Q: Which surface of the target does this binder cover? The target is Tax1-binding protein 3: MSYIPGQPLTAVVQRVEIHKLRQGENLILGFSIGGGIDQDPTQNPFSEDKTDKGIYVTRVTEGGPAEVAGLKMGDKIMQVNGWDMTMVTHDQARKRLTKKNEEVVRLLVTRHSLQEAVRQSMMS

The starting design is an 88-residue minibinder: GSSSGINIELFKRDARKEIRDLIKELAESKSESEFERIGNELVDLVINSGLFNEKEVLEIMREIIRRKGYSEELYEMYKRDFEDFKKQ

A model of the two together, with the target as the first chain:
């Protein structure tokens, strides 16, 4: 048997540092999230595991701080400034990201990379 | 000063388009869970973009909730979300 269909995508860890943009009293991030333990996990269009209640990036607005920092749509957020994001409600996740006294948020994310899986299989 | 890589005028244009698109998607939702997913994205974008139409967005969301016959608890949840952010 020389062919193995259905091989899963490789998930890689990325560290993303977002410097929020101050506009008056607002600190702008430029992205949106989905998920949370209080949300329907079948609504996640990016996960292969439809029971995954983690926090994921749904949108990255062009021209904004998150795009500049290299955040990508579909990233699963594991931590924000050391705080765990894997077992939180949606509102808890939003609050952790939008603290007005934090001008920098450091994200630990996992990202699926078909290109990385292909590169590893070819041995560069 | 200038922010290398950030294009604030492009950001504002794209954020406004994304908000409009999300409102349309919300109005076309087929279930409360789909409404909640899209509504969470909309609220996040309004908060995370710094665009000011929080009260207008909330009123639009309430109108859609009523038309669709969804629970008013969804409206109260989003109202609380905006109020909590404002109080920070």
């Amino acid at each position: 048997m020389s062919y193995i269909p259905g091989q899963p995508l490789t998930a890689v860890v990325q560290r993303v540092e977002i410097h929020k943009l101050r506009q008056g009293e607002n600190l702008i991030l430029g992205f949106s999230i989905g998920g949370g333990i209080d949300q329907d996990p079948t609504q996640n269009p990016f996960s292969e595991d439809k029971t995954d209640k983690g926090i994921y990036v749904t949108r990255v607005t062009e021209g904004g701080p998150a795009e500049v920092a290299g955040l990508k749509m579909g990233d699963k957020i594991m931590q924000v400034n050391g705080w765990d994001m894997t077992m939180v409600t949606h509102d808890q996740a939003r609050k952790r990201l939008t603290k007005k006294n934090e001008e920098v948020v450091r994200l630990l994310v996992t990202r699926h990379s078909l290109q990385e899986a292909v590169r590893q299989s070819m041995m560069s | 000063g200038s922010s290398s890589g950030i294009n604030i005028e492009l950001f504002k244009r794209d954020a406004r388009k994304e908000i409009r698109d999300l409102i349309k998607e919300l109005a076309e939702s087929k279930s409360e869970s789909e409404f909640e997913r899209i509504g969470n994205e909309l609220v996040d974008l309004v908060i995370n973009s710094g665009l000011f139409n929080e009260k207008e967005v909330l009123e639009i969301m309430r109108e859609i909730i009523r038309r669709k016959g969804y629970s008013e608890e969804l409206y109260e949840m989003y109202k609380r979300d905006f109020e909590d952010f404002k109080k920070q």

A: It covers the target's strand around S32, the adjoining L29–G30 loop and the helix bearing H90 and R94, and extends across the target's T58 to P65. These structures and all the binding outcomes are computed predictions, not measurements. I'll mark target residues as the target's; the rest are the binder's. Each mutant is built from and compared with the working design, the best so far.

Q: Does N7Q weaken or strengthen the association?

A: It is predicted to weaken it greatly. N7, in the opening loop, makes a backbone-to-backbone hydrogen bond with target G63. Glutamine could make that bond too, so the contact doesn't explain why this mutant cannot be placed reliably. N7 stays.

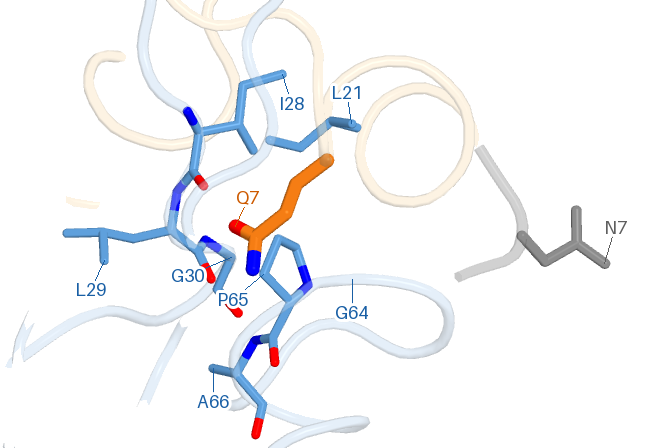
N7Q overlaid on the earlier pose near target I28, G64 and P65, with the old side chain gray, the new one orange and target residues blue. These views use one predicted model apiece and draw its polar contacts as dashes; the text goes by what most predictions agree on, which may be fewer bonds.

Q: True or false: L22W changes binding very little.

A: False; predicted binding deteriorates sharply, so L22 stays. In helix 1, leucine only grazes target R59. Tryptophan rests against it, while D44 loses contact with target S32, suggesting that the bulk disturbs the fit elsewhere.

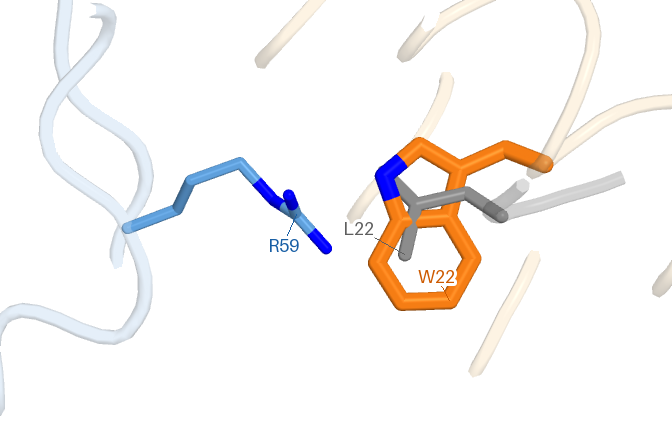
L22W beside target R59.

Q: Would L10Y with E36Y leave binding unaffected?

A: No, modelled binding drops steeply, and neither is kept. Y10 in helix 1 adds a hydrogen bond to its neighbour, target E62. Y36 in helix 2 still bonds to target Q39 and replaces repulsion from target D38 with a hydrogen bond. But S33 loses target D40, and E41 its hydrogen bond to target T58, which may outweigh those gains.

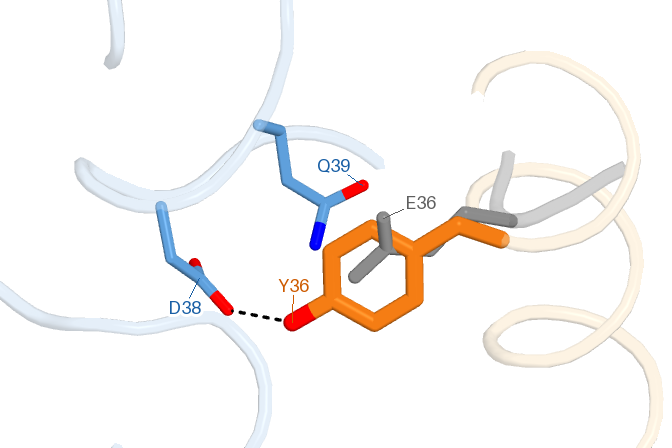
E36Y beside target D38 and Q39.

Q: Is the I8L mutant a stronger or weaker binder?

A: Stronger, by prediction, and it becomes the working design. This helix 1 side chain shifts from target L21 to target Q23, and S33 gains contact with target Q43. The two side chains are equal in size, so the different branching probably fits better.

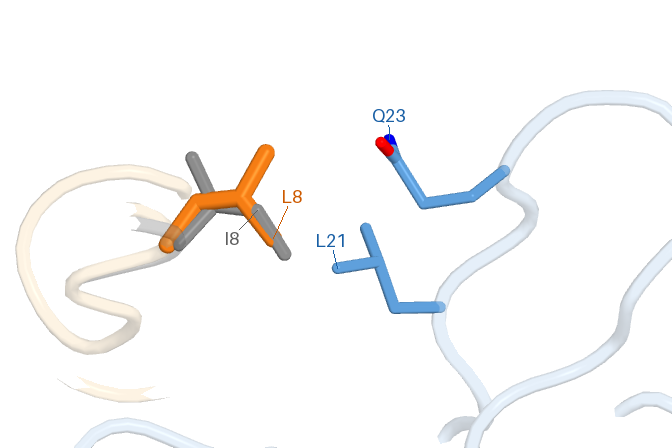
I8L with target L21 and Q23.

Q: How does N48V affect the bound state?

A: The modelled complex is greatly destabilised, so the swap is dropped. N48 in helix 2 lies against target L29 and hydrogen-bonds to the backbone of target L29 and F31. Valine loses these bonds and only skims the surface, and other contacts go too. This site seems to need a polar partner.

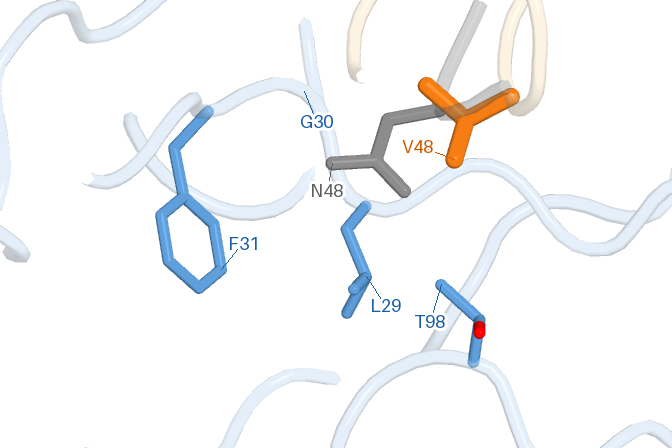
N48V near target L29, G30, F31 and T98.

Q: Does the mutant with I6V, L45Y and F85Y outperform the working design?

A: No, it is predicted to underperform and is set aside. In the opening loop, V6 keeps target P65 but loses target L21. Y45 in helix 2 leaves target F31 for target R59 and T61, bonding to the latter as E18 lets go of it. Y85 in helix 4 gains a hydrogen bond to target N26 and loses one to target K100. No single swap can be blamed.

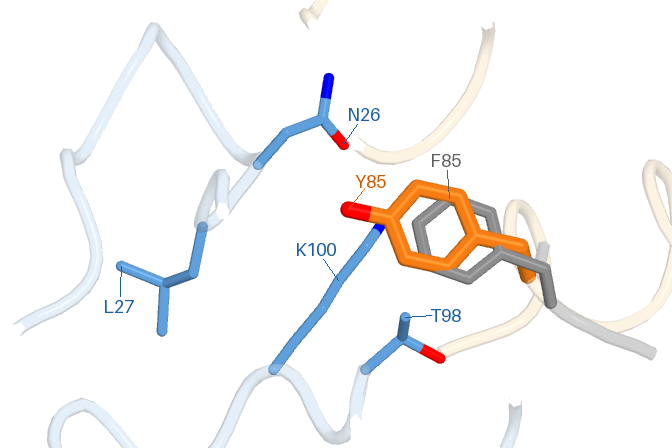
F85Y among target N26, T98 and K100.

Q: Do F11N and N40T together weaken or strengthen the association?

A: They weaken it severely in the prediction, leaving no dependable pose, and neither is kept. F11 in helix 1 nestles among target I28, G30, T61, G63 and G64. N40 in helix 2 bonds to target Q39 and touches target H90. Losing the ring's packing is a plausible cause, but the swaps aren't separated.

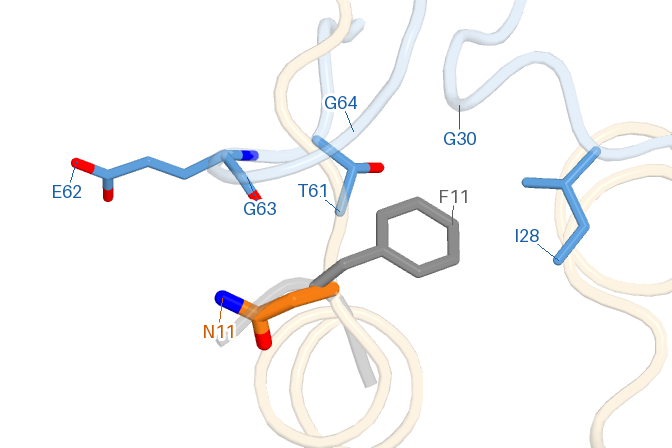
F11N overlaid on the earlier pose near target I28, T61 and G64.

Q: True or false: L10Y with E41W makes little difference.

A: False; computed binding deteriorates badly, and both are discarded. L10 touches target E62, while E41 in helix 2 touches target T58 and forms a salt bridge with target R59. The mutant has no trustworthy pose, but a neutral tryptophan cannot supply that charge pairing.

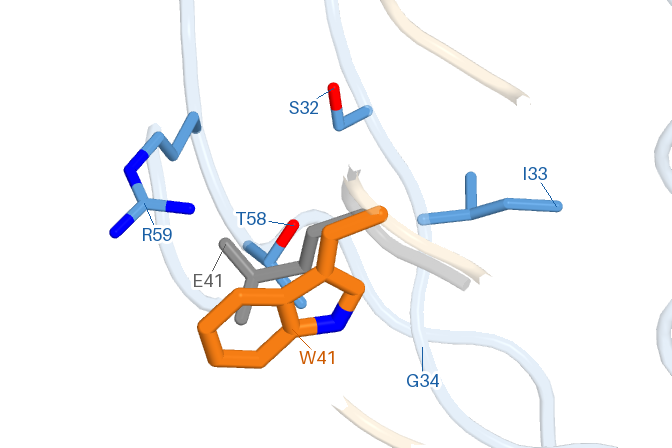
E41W near target S32, T58 and R59.

Q: Is it true that S2P with E18I leaves binding unaffected?

A: No, predicted binding rises, and both join the working design. S2 has no steady partner in the opening loop, whereas proline meets target H19. In helix 1, I18 trades glutamate's hydrogen bond to target T61 for packing against target R59, perhaps along its hydrocarbon stem. D14 also settles against target T61 and E62, bonding to the latter's backbone.

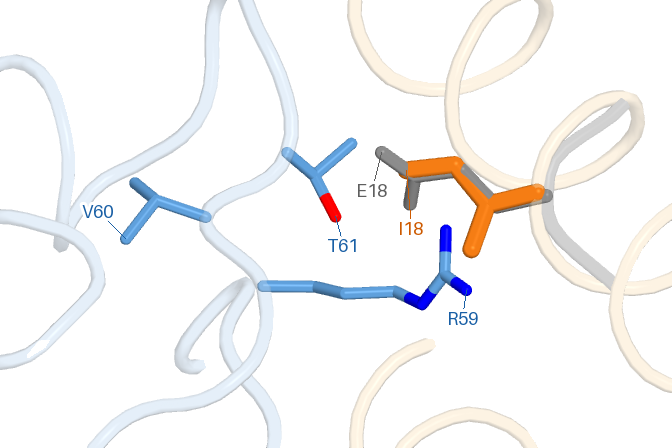
E18I beside target R59, V60 and T61.

Q: Is the mutant with I6V, N48D and D81A stronger or weaker?

A: Stronger in the model, and all three carry forward. D48 touches target I28 and L29 and bonds to the backbone of target L29 and G30, in place of target L29 and F31. A carboxylate suits backbone NH groups, which may explain the gain, though no swap is isolated. A81 in helix 4 sheds both a salt bridge with target R94 and repulsion from target D91. V6 again loses target L21.

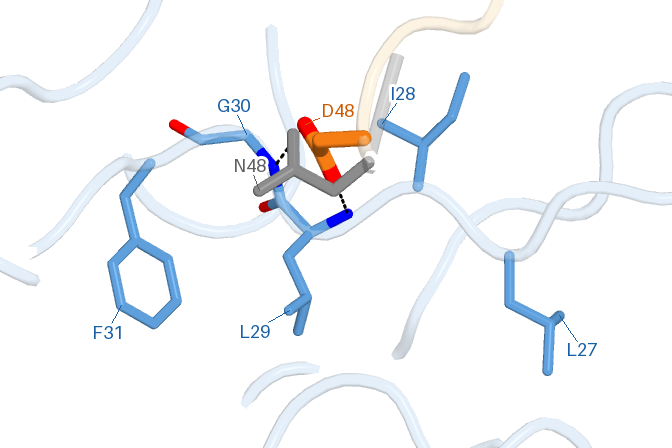
N48D beside target I28, L29, G30 and F31.

Q: What do E34D, D48E and Q88E do to the bound state?

A: They are predicted to destabilise it, so none is kept. Position 34 in helix 2 hardly reaches target Q43 either way. E48 retains the backbone bonds but loses target I28, perhaps because it is too long. At the chain's end, E88 loses the bond to target T98's backbone. S33 also replaces R37 in bonding to target Q43.

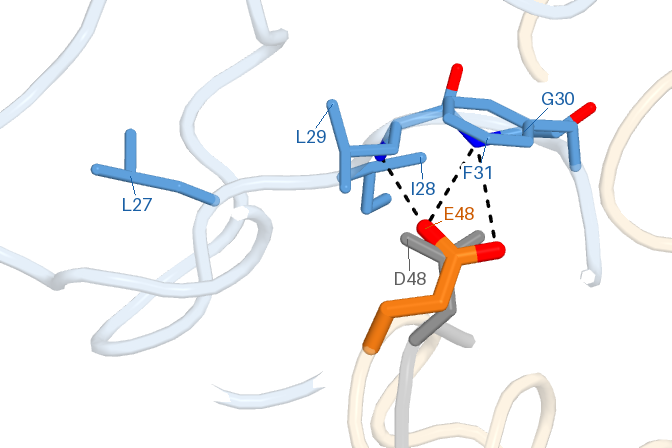
D48E beside target I28, L29 and G30.

Q: Is it correct that L10T outperforms the working design?

A: No, predicted performance is on par, and L10 stays. Threonine touches target E62 and G63 just as leucine does, so a large hydrophobic group seems unnecessary here.

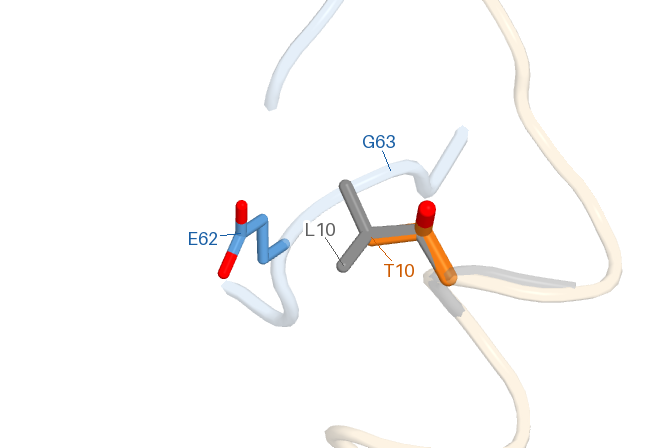
L10T beside target E62 and G63.

Q: Do S3Q, L22D and E36R weaken or strengthen the association?

A: Neither, by prediction, so the working design stands. In the opening loop, Q3 turns a glancing contact into packing with target L21 and a bond to target K20's backbone. D22 withdraws from target R59, which also loses its salt bridge with the binder's E25. R36 bonds to target D38's backbone instead of target Q39. Gains and losses may cancel.

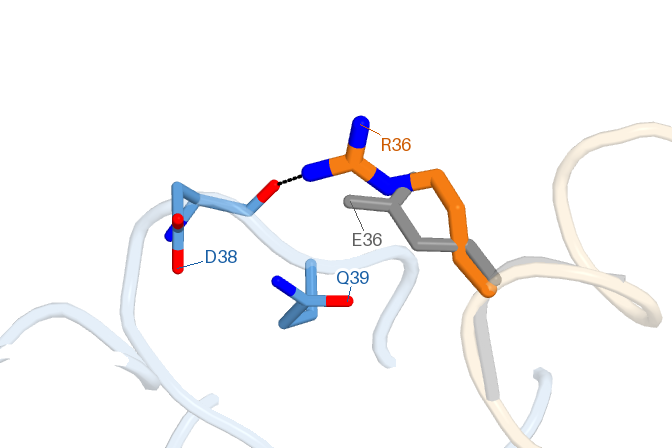
E36R beside target D38 and Q39.

Q: True or false: G50N changes binding very little.

A: True, as modelled, and G50 stays. Either residue, in the loop after helix 2, merely brushes target N26.

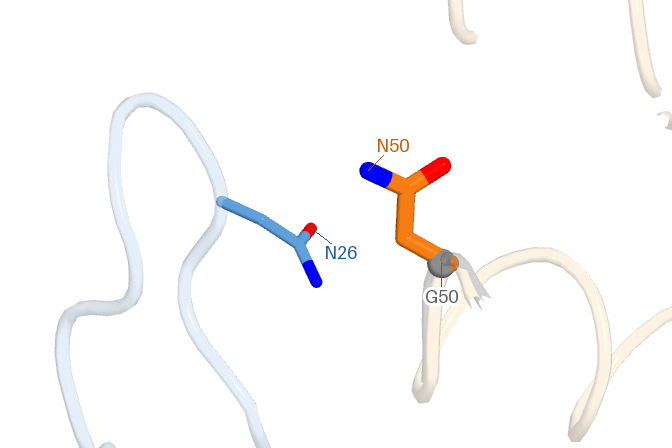
G50N near target N26.

Q: Would F11L, E41L and D48N leave binding unaffected?

A: No, expected binding drops sharply, with no reliable pose, and none is kept. The swaps remove the ring against target I28, the charge paired with target R59 and the carboxylate at target L29 and G30. Asparagine serves at 48 in earlier designs, so the other two swaps are likelier causes.

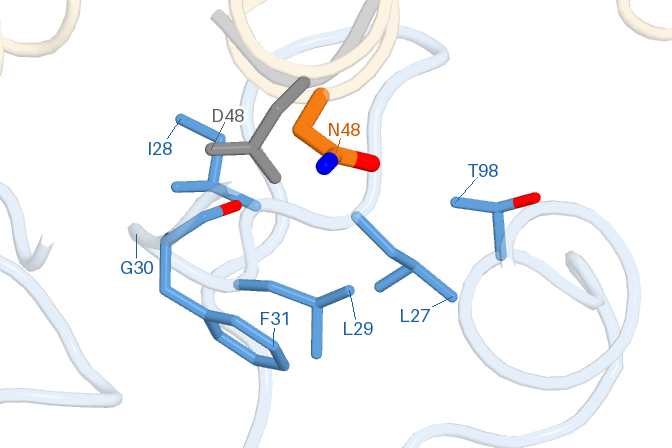
D48N overlaid on the earlier pose near target I28, L29 and G30.

Q: Is the mutant with D48F and D84H stronger or weaker?

A: Far weaker in the prediction, so it is dropped. F48 abandons the target's L29–G30 backbone and lies against target R94. H84 in helix 4 still touches target K95 but loses the salt bridge. Either could matter, though the loss at 48 echoes N48V.

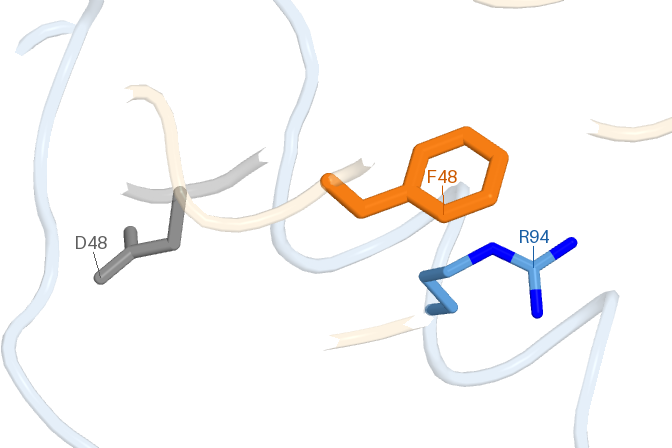
D48F near target R94, with the old binder overlaid on the new pose.

Q: How would you characterise the impact of P2S with E36D?

A: Predicted stability is essentially unaltered, and neither is adopted. S2 gives up target H19, while D36 keeps the hydrogen bond to target Q39 without the packing. This hints that E18I matters more than S2P in their shared gain, though new contacts from N40 and V43 to target R94 may compensate here.

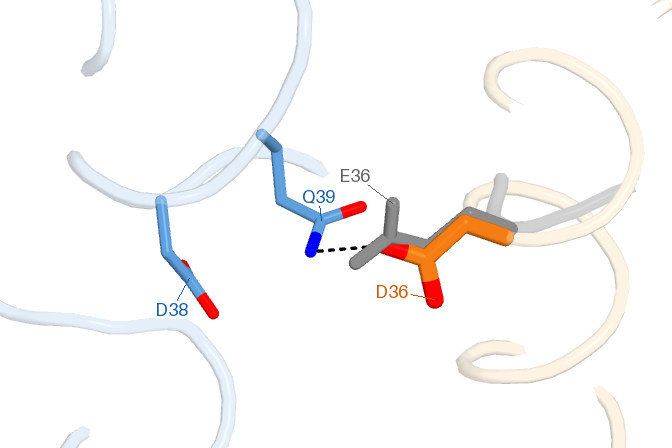
E36D beside target D38 and Q39.

Q: Does L8P with E41L outperform the working design?

A: No, it falls far short in the model, cannot be placed with confidence and is discarded. L8 rests against target Q23, and proline may distort its helix. Leucine at 41 can reproduce neither the hydrogen bond to target T58 nor the salt bridge with target R59.

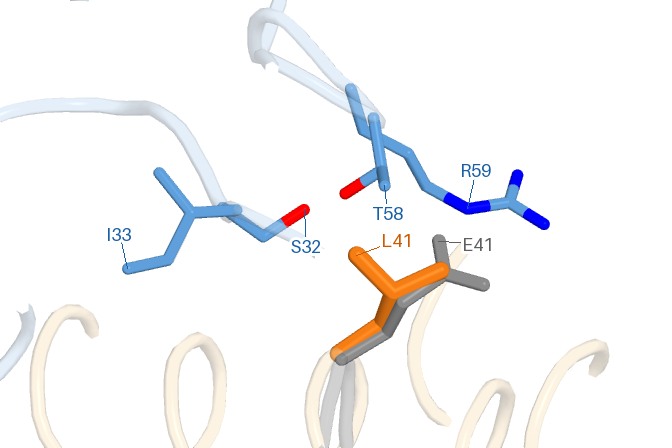
E41L overlaid on the earlier pose near target T58 and R59.

Q: Does E41Y alone weaken or strengthen the association?

A: It greatly weakens the predicted association, leaving no credible pose, so E41 stays. Here the position is isolated. Every mutant with tyrosine, leucine or tryptophan there fares very poorly, which suggests that target T58 and R59 need the acidic partner.

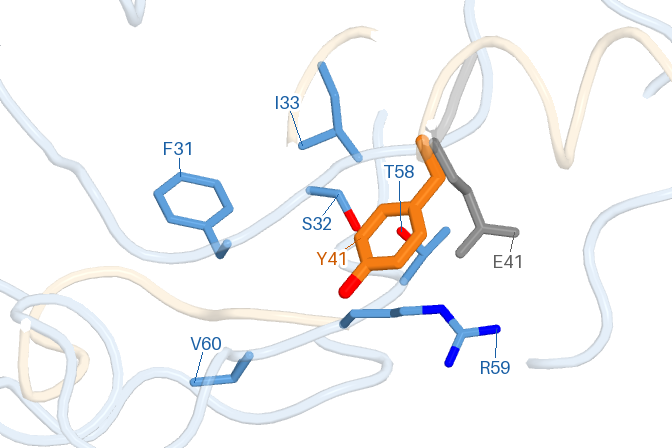
E41Y overlaid on the earlier pose near target S32, T58 and R59.

Q: Which design is best overall?

A: The one carrying S2P, I6V, I8L, E18I, N48D and D81A. It has a confidently modelled interface and is predicted to bind far better than the start. Its sequence is: GPSSGVNLELFKRDARKIIRDLIKELAESKSESEFERIGNELVDLVIDSGLFNEKEVLEIMREIIRRKGYSEELYEMYKRAFEDFKKQ

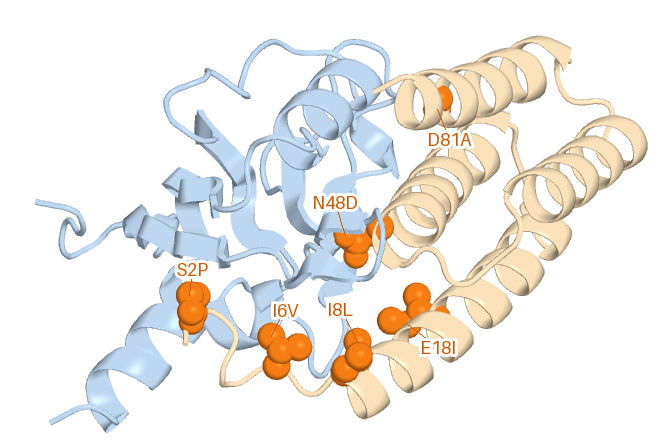
The final complex, with the target pale blue, the binder pale orange and side chains that differ from the start as orange spheres.

Q: What does this target want from a binder?

A: The predictions favor acidic side chains along helix 2: glutamate at 41 for target T58 and R59, and a short polar residue at 48, aspartate in the best design, for the target's L29–G30 backbone. D44 between them engages target I33, H90 and R94, although no swap tests it.

On helix 1 they favor hydrophobic packing: leucine at 8 and, judging from combined swaps, phenylalanine at 11 and isoleucine at 18. Asparagine is preferred to glutamine at 7. Positions 2, 3, 10, 36 and 50 appear to tolerate some change.

They argue against hydrophobic or aromatic residues at 41 and 48, tryptophan at 22, and possibly extra length at 48. Tyrosines that add hydrogen bonds bring no predicted benefit in mutants that also lose established contacts.